# Side-chain requirements of a minibinder against isopentenyl-diphosphate Delta-isomerase

This site on Vibrio isopentenyl-diphosphate Delta-isomerase places hydrophobic side chains beside acidic loops and exposed backbone groups. A binder must cover the nonpolar surface while leaving the polar groups either solvated or paired. Every structure and binding outcome described here is computed, not measured.

Target sequence: MTSATERVVLIDSNYQPIGTAEKASIHDENTPLHLAFSCYLFNDLNQVLLTRRSLEKIAWPGVWTNSFCGHPLPEEVFSDAVYRRADYELGAKISDIRCVCEEFHYYARDSSGVIENEFCPVFQARLSSELAPRATEVADFVWIDFDELLHSVQSAPFAFSPWMCEQLSKRELVAHIKQGLLF

Starting 64-residue binder: QSLQEAALMTVPEFLERVRERKLRRHADYLAGEPDPDDPNAGPATDRDIEIIDFALRQLAAAAQ

Modelled complex:
Amino acid sequence: MTSATERVVLIDSNYQPIGTAEKASIHDENTPLHLAFSCYLFNDLNQVLLTRRSLEKIAWPGVWTNSFCGHPLPEEVFSDAVYRRADYELGAKISDIRCVCEEFHYYARDSSGVIENEFCPVFQARLSSELAPRATEVADFVWIDFDELLHSVQSAPFAFSPWMCEQLSKRELVAHIKQGLLF
Amino acid sequence: QSLQEAALMTVPEFLERVRERKLRRHADYLAGEPDPDDPNAGPATDRDIEIIDFALRQLAAAAQ
């Protein structure tokens, strides 16, 4: 039950905002480039939350992926967007939001022909509450050691979202995540 | 790590920051000195141009 008035920020290849569009209407065979984010959520044991996308999601339904993603609203502070989607998708309070990669772009077509076309900074955060995942967003979840996730995406990339596989292949992104886990 | 705290930026502030970085990266490429810390350093691709054209059509449709 996302708001029909929720808007995403359209951008050009020079990262200029060029307008907005209704979130409900943008994902099809010609999805325009827009701003998003990905987040990797960690517990006190330094395990990462892996989620399975709800079968109701338009793009990549039923696929295992990073903890959550979202679309910042126009003029929103990124941490507010990360808090807002953690609450909406996972019923979660979070803390210690850190950017681990500012420039990640992906373009991919899922098996139904839906395109994702996103410029998507990547964050990490810590869980500070229980989880109450929203069934329309999350079909399943598991906590996994981060090193085990890294090995899994390298060994079996087809089992996971293409953006998570690509994100976790970036040595600097992984190094920034691991640096955040030392504290 | 010299990542500015993007989490504390608004959308417009963040976009200006990454745009400035892209412009610097392009200038470095033209000078033959790509940023060694950026494996994606280089000029805009044909795909970036296609994405811009698509986004402009969507913007025109939304402006009615």

Initially, the binder engages the target through its N-terminal loop and helix 1. Each design is compared with the baseline, the best design so far.

## 1. p.Arg21Lys

The helix 1 mutation p.Arg21Lys leaves predicted affinity about the same. Lysine keeps arginine's salt bridges to target Glu102 and Glu103, suggesting that either cation serves. New hydrogen bonds elsewhere, to target Ser13 and Asn14, bring no evident benefit, and the baseline stands.

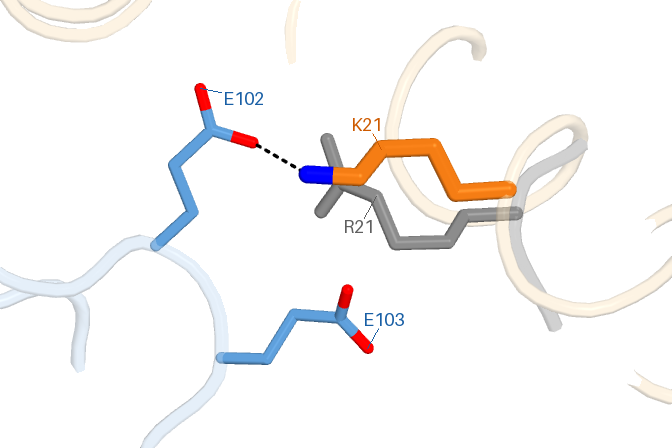
Binder p.Arg21Lys with target Glu102 and Glu103, showing the old side chain in gray, the new in orange and target residues in blue. Dashes in these pictures mark polar contacts in a single prediction; a bond that most other predictions lack is treated as absent in the text.

## 2. p.Met9Phe

In the N-terminal loop, p.Met9Phe is predicted to impair binding. Both residues hydrogen-bond to target Phe78 backbone to backbone, and the ring finds no additional partner. The contacts do not explain the decline. Methionine stays.

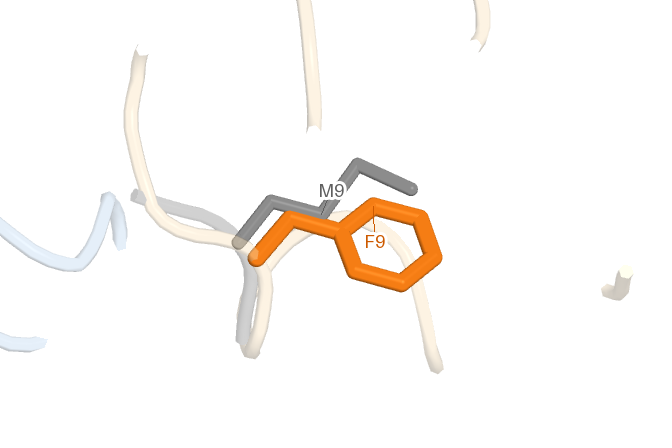
Binder p.Met9Phe, with no target residue near enough to draw.

## 3. p.Glu5Asp

Predicted affinity increases with p.Glu5Asp, which enters the baseline. The loop glutamate only grazes target Arg98 and Cys99, whereas aspartate rests against Arg98 and hydrogen-bonds to the Cys99 backbone. The pose shifts, and binder Ala7 reaches target Ile97. The shorter side chain probably holds its carboxylate at a better distance from this strand.

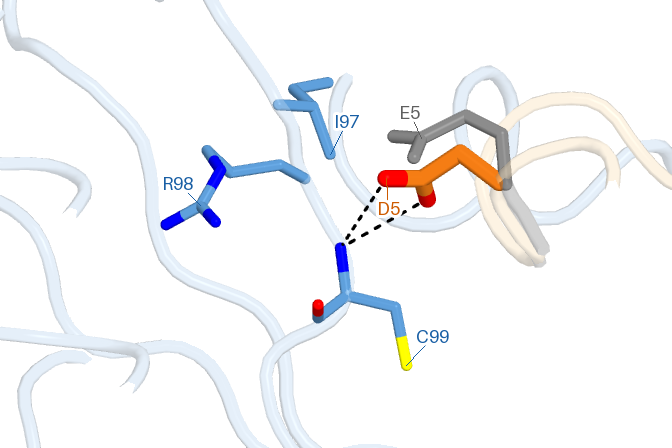
Binder p.Glu5Asp with target Ile97, Arg98 and Cys99.

## 4. p.Asp48Gln, p.Leu59Met and p.Ala63Tyr

Together, p.Asp48Gln, p.Leu59Met and p.Ala63Tyr in helix 2 are predicted to be tolerated without gain, and are not retained. In a shifted pose, binder Gln48 gains a hydrogen bond to target Glu103 while binder Arg21 loses its packing there, possibly an even exchange. Binder positions 59 and 63 have no stable target contact before or after.

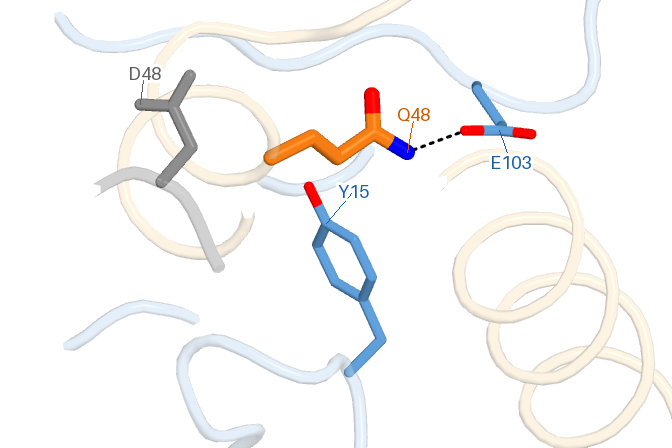
Binder p.Asp48Gln with target Tyr15 and Glu103, the old binder superposed on the new pose.

## 5. p.Ile49Leu, p.Ile51Phe and p.Gln58Tyr

The helix 2 mutations p.Ile49Leu, p.Ile51Phe and p.Gln58Tyr are predicted to improve binding greatly, and all are carried forward. None of the replaced residues contacts the target consistently. Now binder Phe51 meets target Phe119, and binder Tyr58 hydrogen-bonds to the backbone of target Glu75, although binder Leu49 remains unengaged.

As the pose shifts, binder Arg47 gains contact with target His105, and binder Glu50 with target Leu33 and Asn117. The larger aromatic side chains plausibly span the gap and recruit helix 2 to the interface, but no single mutation can be credited.

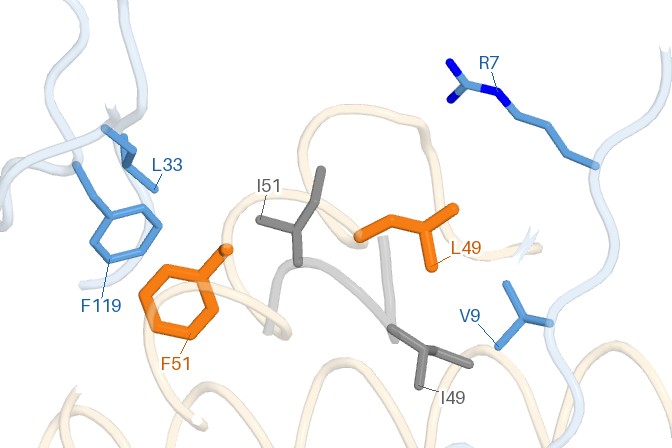
Binder p.Ile51Phe and p.Ile49Leu with target Arg7, Val9, Leu33 and Phe119, the old binder superposed on the new pose.

## 6. p.Phe14Tyr, p.Pro39Ala and p.Asp46Pro

The design combining p.Phe14Tyr, p.Pro39Ala and p.Asp46Pro ranks far lower and is discarded. In an altered pose, binder Tyr14 still lies against target Phe78, Phe119 and Pro121, but trades packing with target Glu102 for a hydrogen bond to its backbone. Alanine at binder loop position 39 nearly loses target Glu172. Binder Pro46 has no stable target partner but may disturb helix 2. Burying the tyrosine hydroxyl may also be costly; these effects cannot be separated.

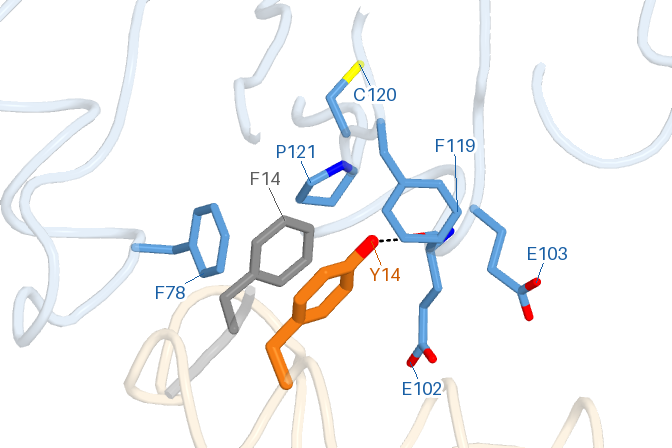
Binder p.Phe14Tyr with target Phe78, Glu102, Phe119 and Pro121.

## 7. p.Ala6Lys, p.Asp46Asn and p.Phe54Leu

With p.Ala6Lys, p.Asp46Asn and p.Phe54Leu, predicted affinity decreases sharply, so the baseline stands. Binder Lys6 adds a salt bridge to target Glu102, but the pose moves and binder Asp5 loses its strand contacts. In helix 2, Asn46 remains unengaged, and Leu54 loses phenylalanine's contacts with target Leu33, His34 and Leu35. The lost interactions may outweigh the new charge pair.

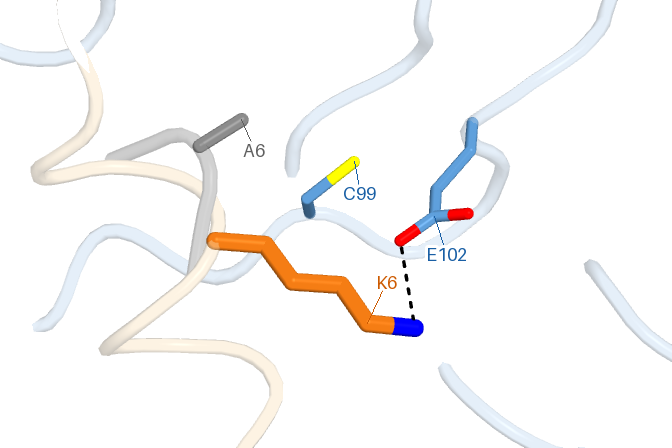
Binder p.Ala6Lys with target Cys99 and Glu102.

## 8. p.Leu8Tyr, p.Leu15Asp and p.Glu50Asp

The combination p.Leu8Tyr, p.Leu15Asp and p.Glu50Asp is predicted to be severely damaging and is dropped. This binder cannot be placed reliably, so its contacts are unknown. In the baseline, binder Leu8 only brushes target Val77, binder Leu15 covers target Leu35, and binder Glu50 reaches target Leu33 and Asn117. A charge facing Leu35 and a shorter reach from position 50 are both plausible liabilities.

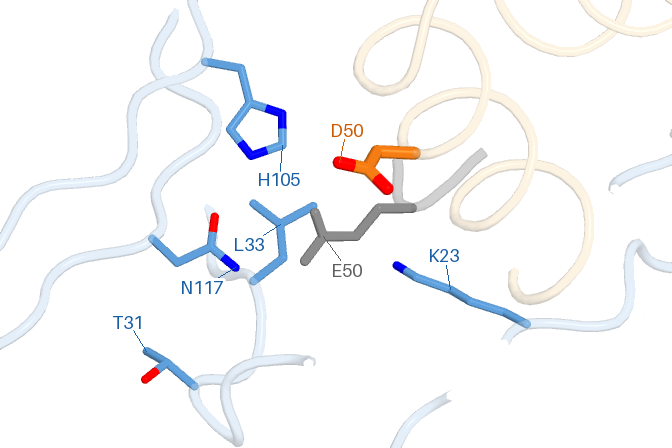
Binder p.Glu50Asp with target Leu33, His105 and Asn117, the variant superposed on the earlier pose.

## 9. p.Asp5Ala, p.Phe14Tyr and p.Phe51Ile

Introducing p.Asp5Ala, p.Phe14Tyr and p.Phe51Ile is predicted to impair binding strongly, and none is kept. The pose shifts, binder position 5 releases target Arg98 and Cys99, and binder position 51 exchanges target Phe119 for Leu33. Binder Tyr14 again bonds to the backbone of target Glu102. Losing two previously gained anchors could explain the decline, so tyrosine's own effect remains unresolved.

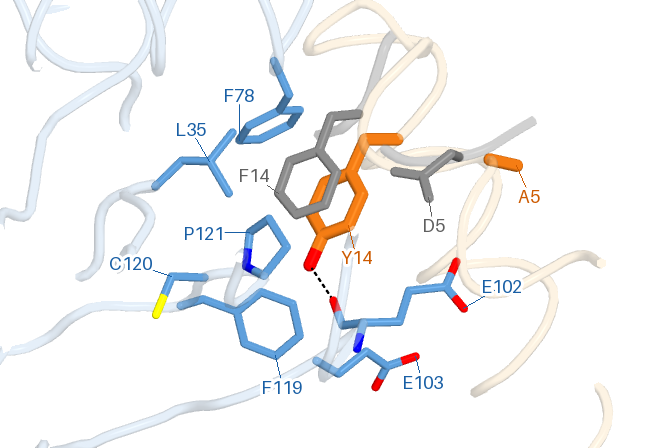
Binder p.Phe14Tyr and p.Asp5Ala with target Leu35, Phe78, Glu102, Phe119 and Pro121.

## 10. p.Leu23Pro

On its own, p.Leu23Pro ranks far lower, and leucine is retained. Contact with target Ile11 disappears, and in the shifted pose binder Arg47 and Glu50 lose interactions with target His105, Leu33 and Asn117. Proline lacks a backbone amide hydrogen and probably distorts helix 1, with effects that spread to helix 2.

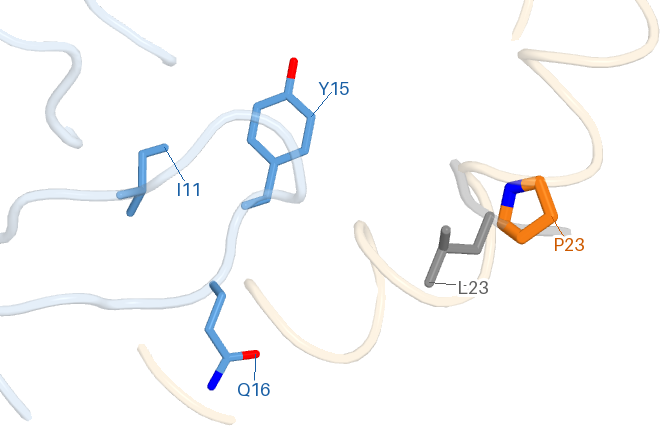
Binder p.Leu23Pro with target Ile11, Tyr15 and Gln16.

## 11. p.Lys22Leu

For p.Lys22Leu in helix 1, predicted affinity decreases, and the mutation is rejected. Lysine forms a salt bridge with target Glu103, which leucine scarcely reaches. Binder Val18 also loses contact with that glutamate. A positive charge appears to suit this acidic loop better than a hydrocarbon does.

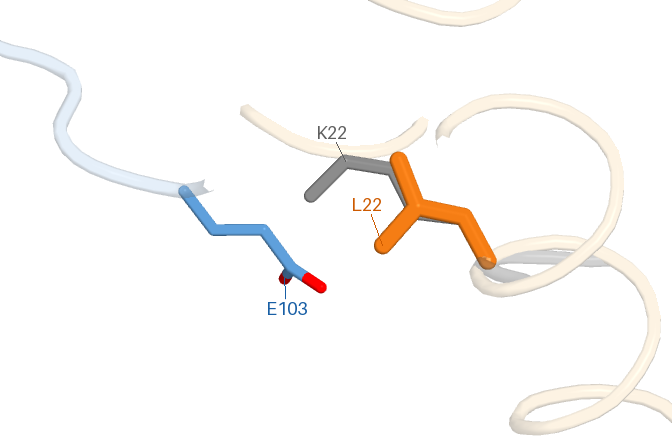
Binder p.Lys22Leu with target Glu103, the old binder superposed on the new pose.

## 12. p.Ala7Ile, p.Val11Leu and p.Arg47Gln

Jointly, p.Ala7Ile, p.Val11Leu and p.Arg47Gln are predicted to be highly damaging and are not adopted. Binder Ile7 keeps its hydrogen bonds to target Ser79 and adds packing with target Ser79 and Arg98. However, binder Leu11 loses the backbone hydrogen bond to target Glu76, binder Gln47 releases target His105, and binder Asp5 loses its strand contacts. Extra bulk at positions 7 and 11 may drive the accompanying shift in pose, although losing arginine could matter as much.

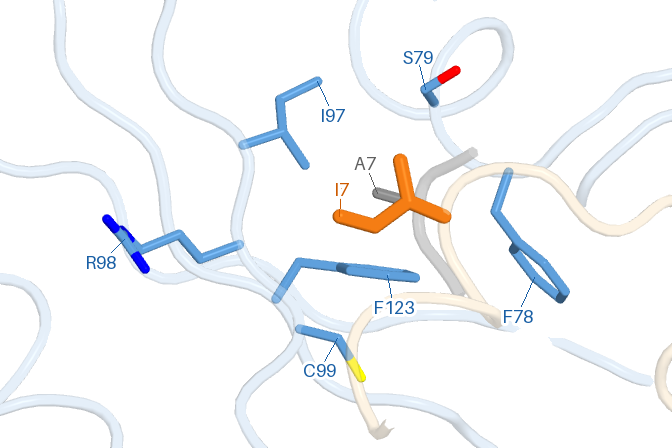
Binder p.Ala7Ile with target Ser79, Ile97, Arg98 and Phe123.

## 13. p.Leu23Met

The mutation p.Leu23Met is predicted to be tolerated but neutral, leaving the baseline unchanged. Methionine touches target Tyr15 in place of Ile11. Since leucine and methionine both favor helices, unlike proline, helix integrity may matter more here than the particular contact.

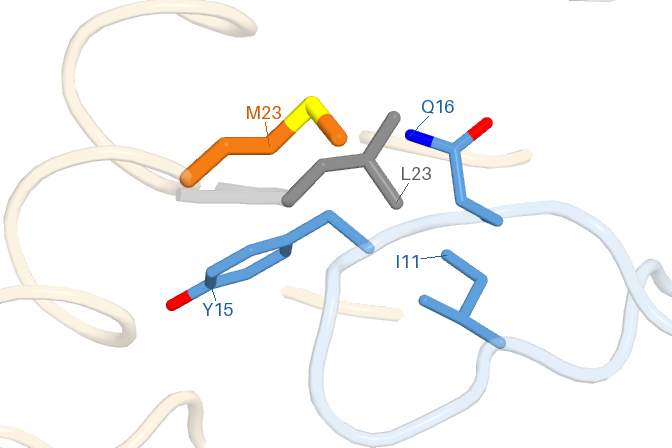
Binder p.Leu23Met with target Ile11, Tyr15 and Gln16.

## 14. p.Arg19Ile

The p.Arg19Ile design ranks about level with the baseline and is not carried forward. Neither residue at this helix 1 position holds a target contact, which may explain the indifference. Nearby, binder Leu15 and Val18 lose contact with target Leu35 and Phe119, respectively, at no apparent cost.

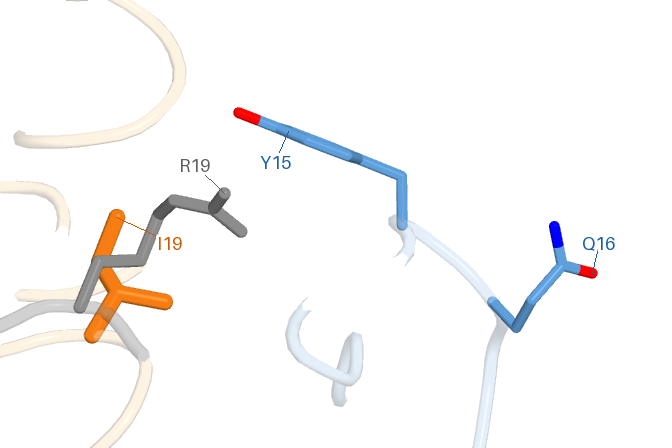
Binder p.Arg19Ile with target Tyr15 and Gln16.

## 15. p.Pro39His

After p.Pro39His, predicted affinity is essentially unchanged, and proline stays. Both residues lie against target Glu172, suggesting that this loop contact does not depend on proline's rigidity.

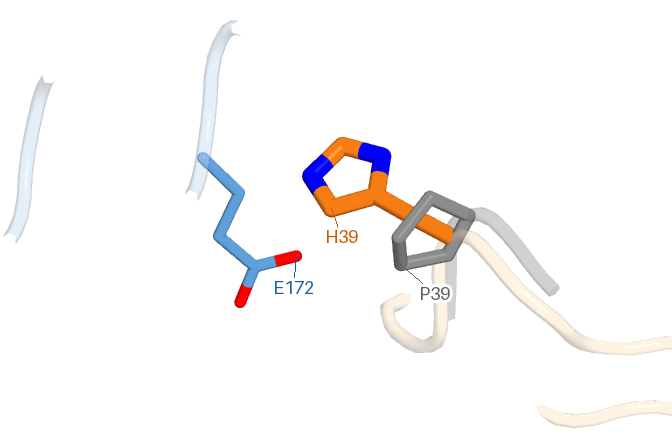
Binder p.Pro39His with target Glu172.

## The best design and what the target favors

Design 5 is the best overall and ranks far higher than the start, with a confidently predicted interface. It carries p.Glu5Asp, p.Ile49Leu, p.Ile51Phe and p.Gln58Tyr.

Final sequence: QSLQDAALMTVPEFLERVRERKLRRHADYLAGEPDPDDPNAGPATDRDLEFIDFALRYLAAAAQ

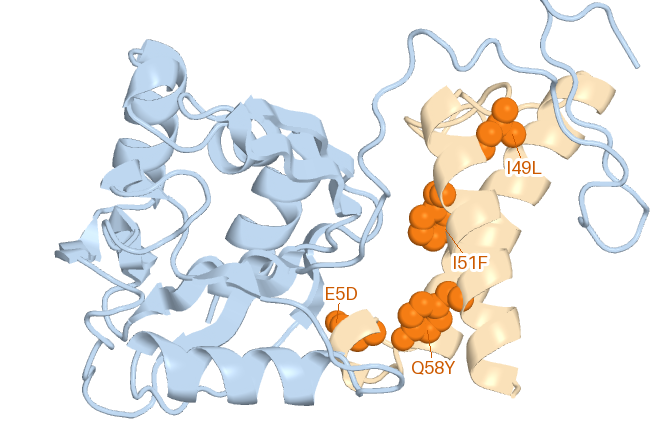
The final complex, with the target pale blue, the binder pale orange and side chains that differ from the start as orange spheres.

The predictions favor a binder loop lying close to the target, with a short carboxylate at binder position 5 beside target Arg98 and Cys99. Backbone hydrogen bonds join binder positions 7, 9 and 11 to target Ser79, Phe78 and Glu76. On helix 1, they favor nonpolar Val11, Phe14 and Leu15 over the patch around target Leu35, Phe78 and Phe119, and cations at binder positions 17, 21, 22 and 25 facing target Glu102 and Glu103. On helix 2, they favor aromatic Phe51, Phe54 and Tyr58, supported by long polar side chains at positions 47 and 50.

They disfavor proline at binder position 23, leucine in place of the charge at 22, and phenylalanine at 9. Less certainly, because these mutations occur only in combinations, they disfavor added bulk at 6, 7 and 11, a hydroxyl at 14, an acid at 15, and smaller aliphatic residues at 51 and 54.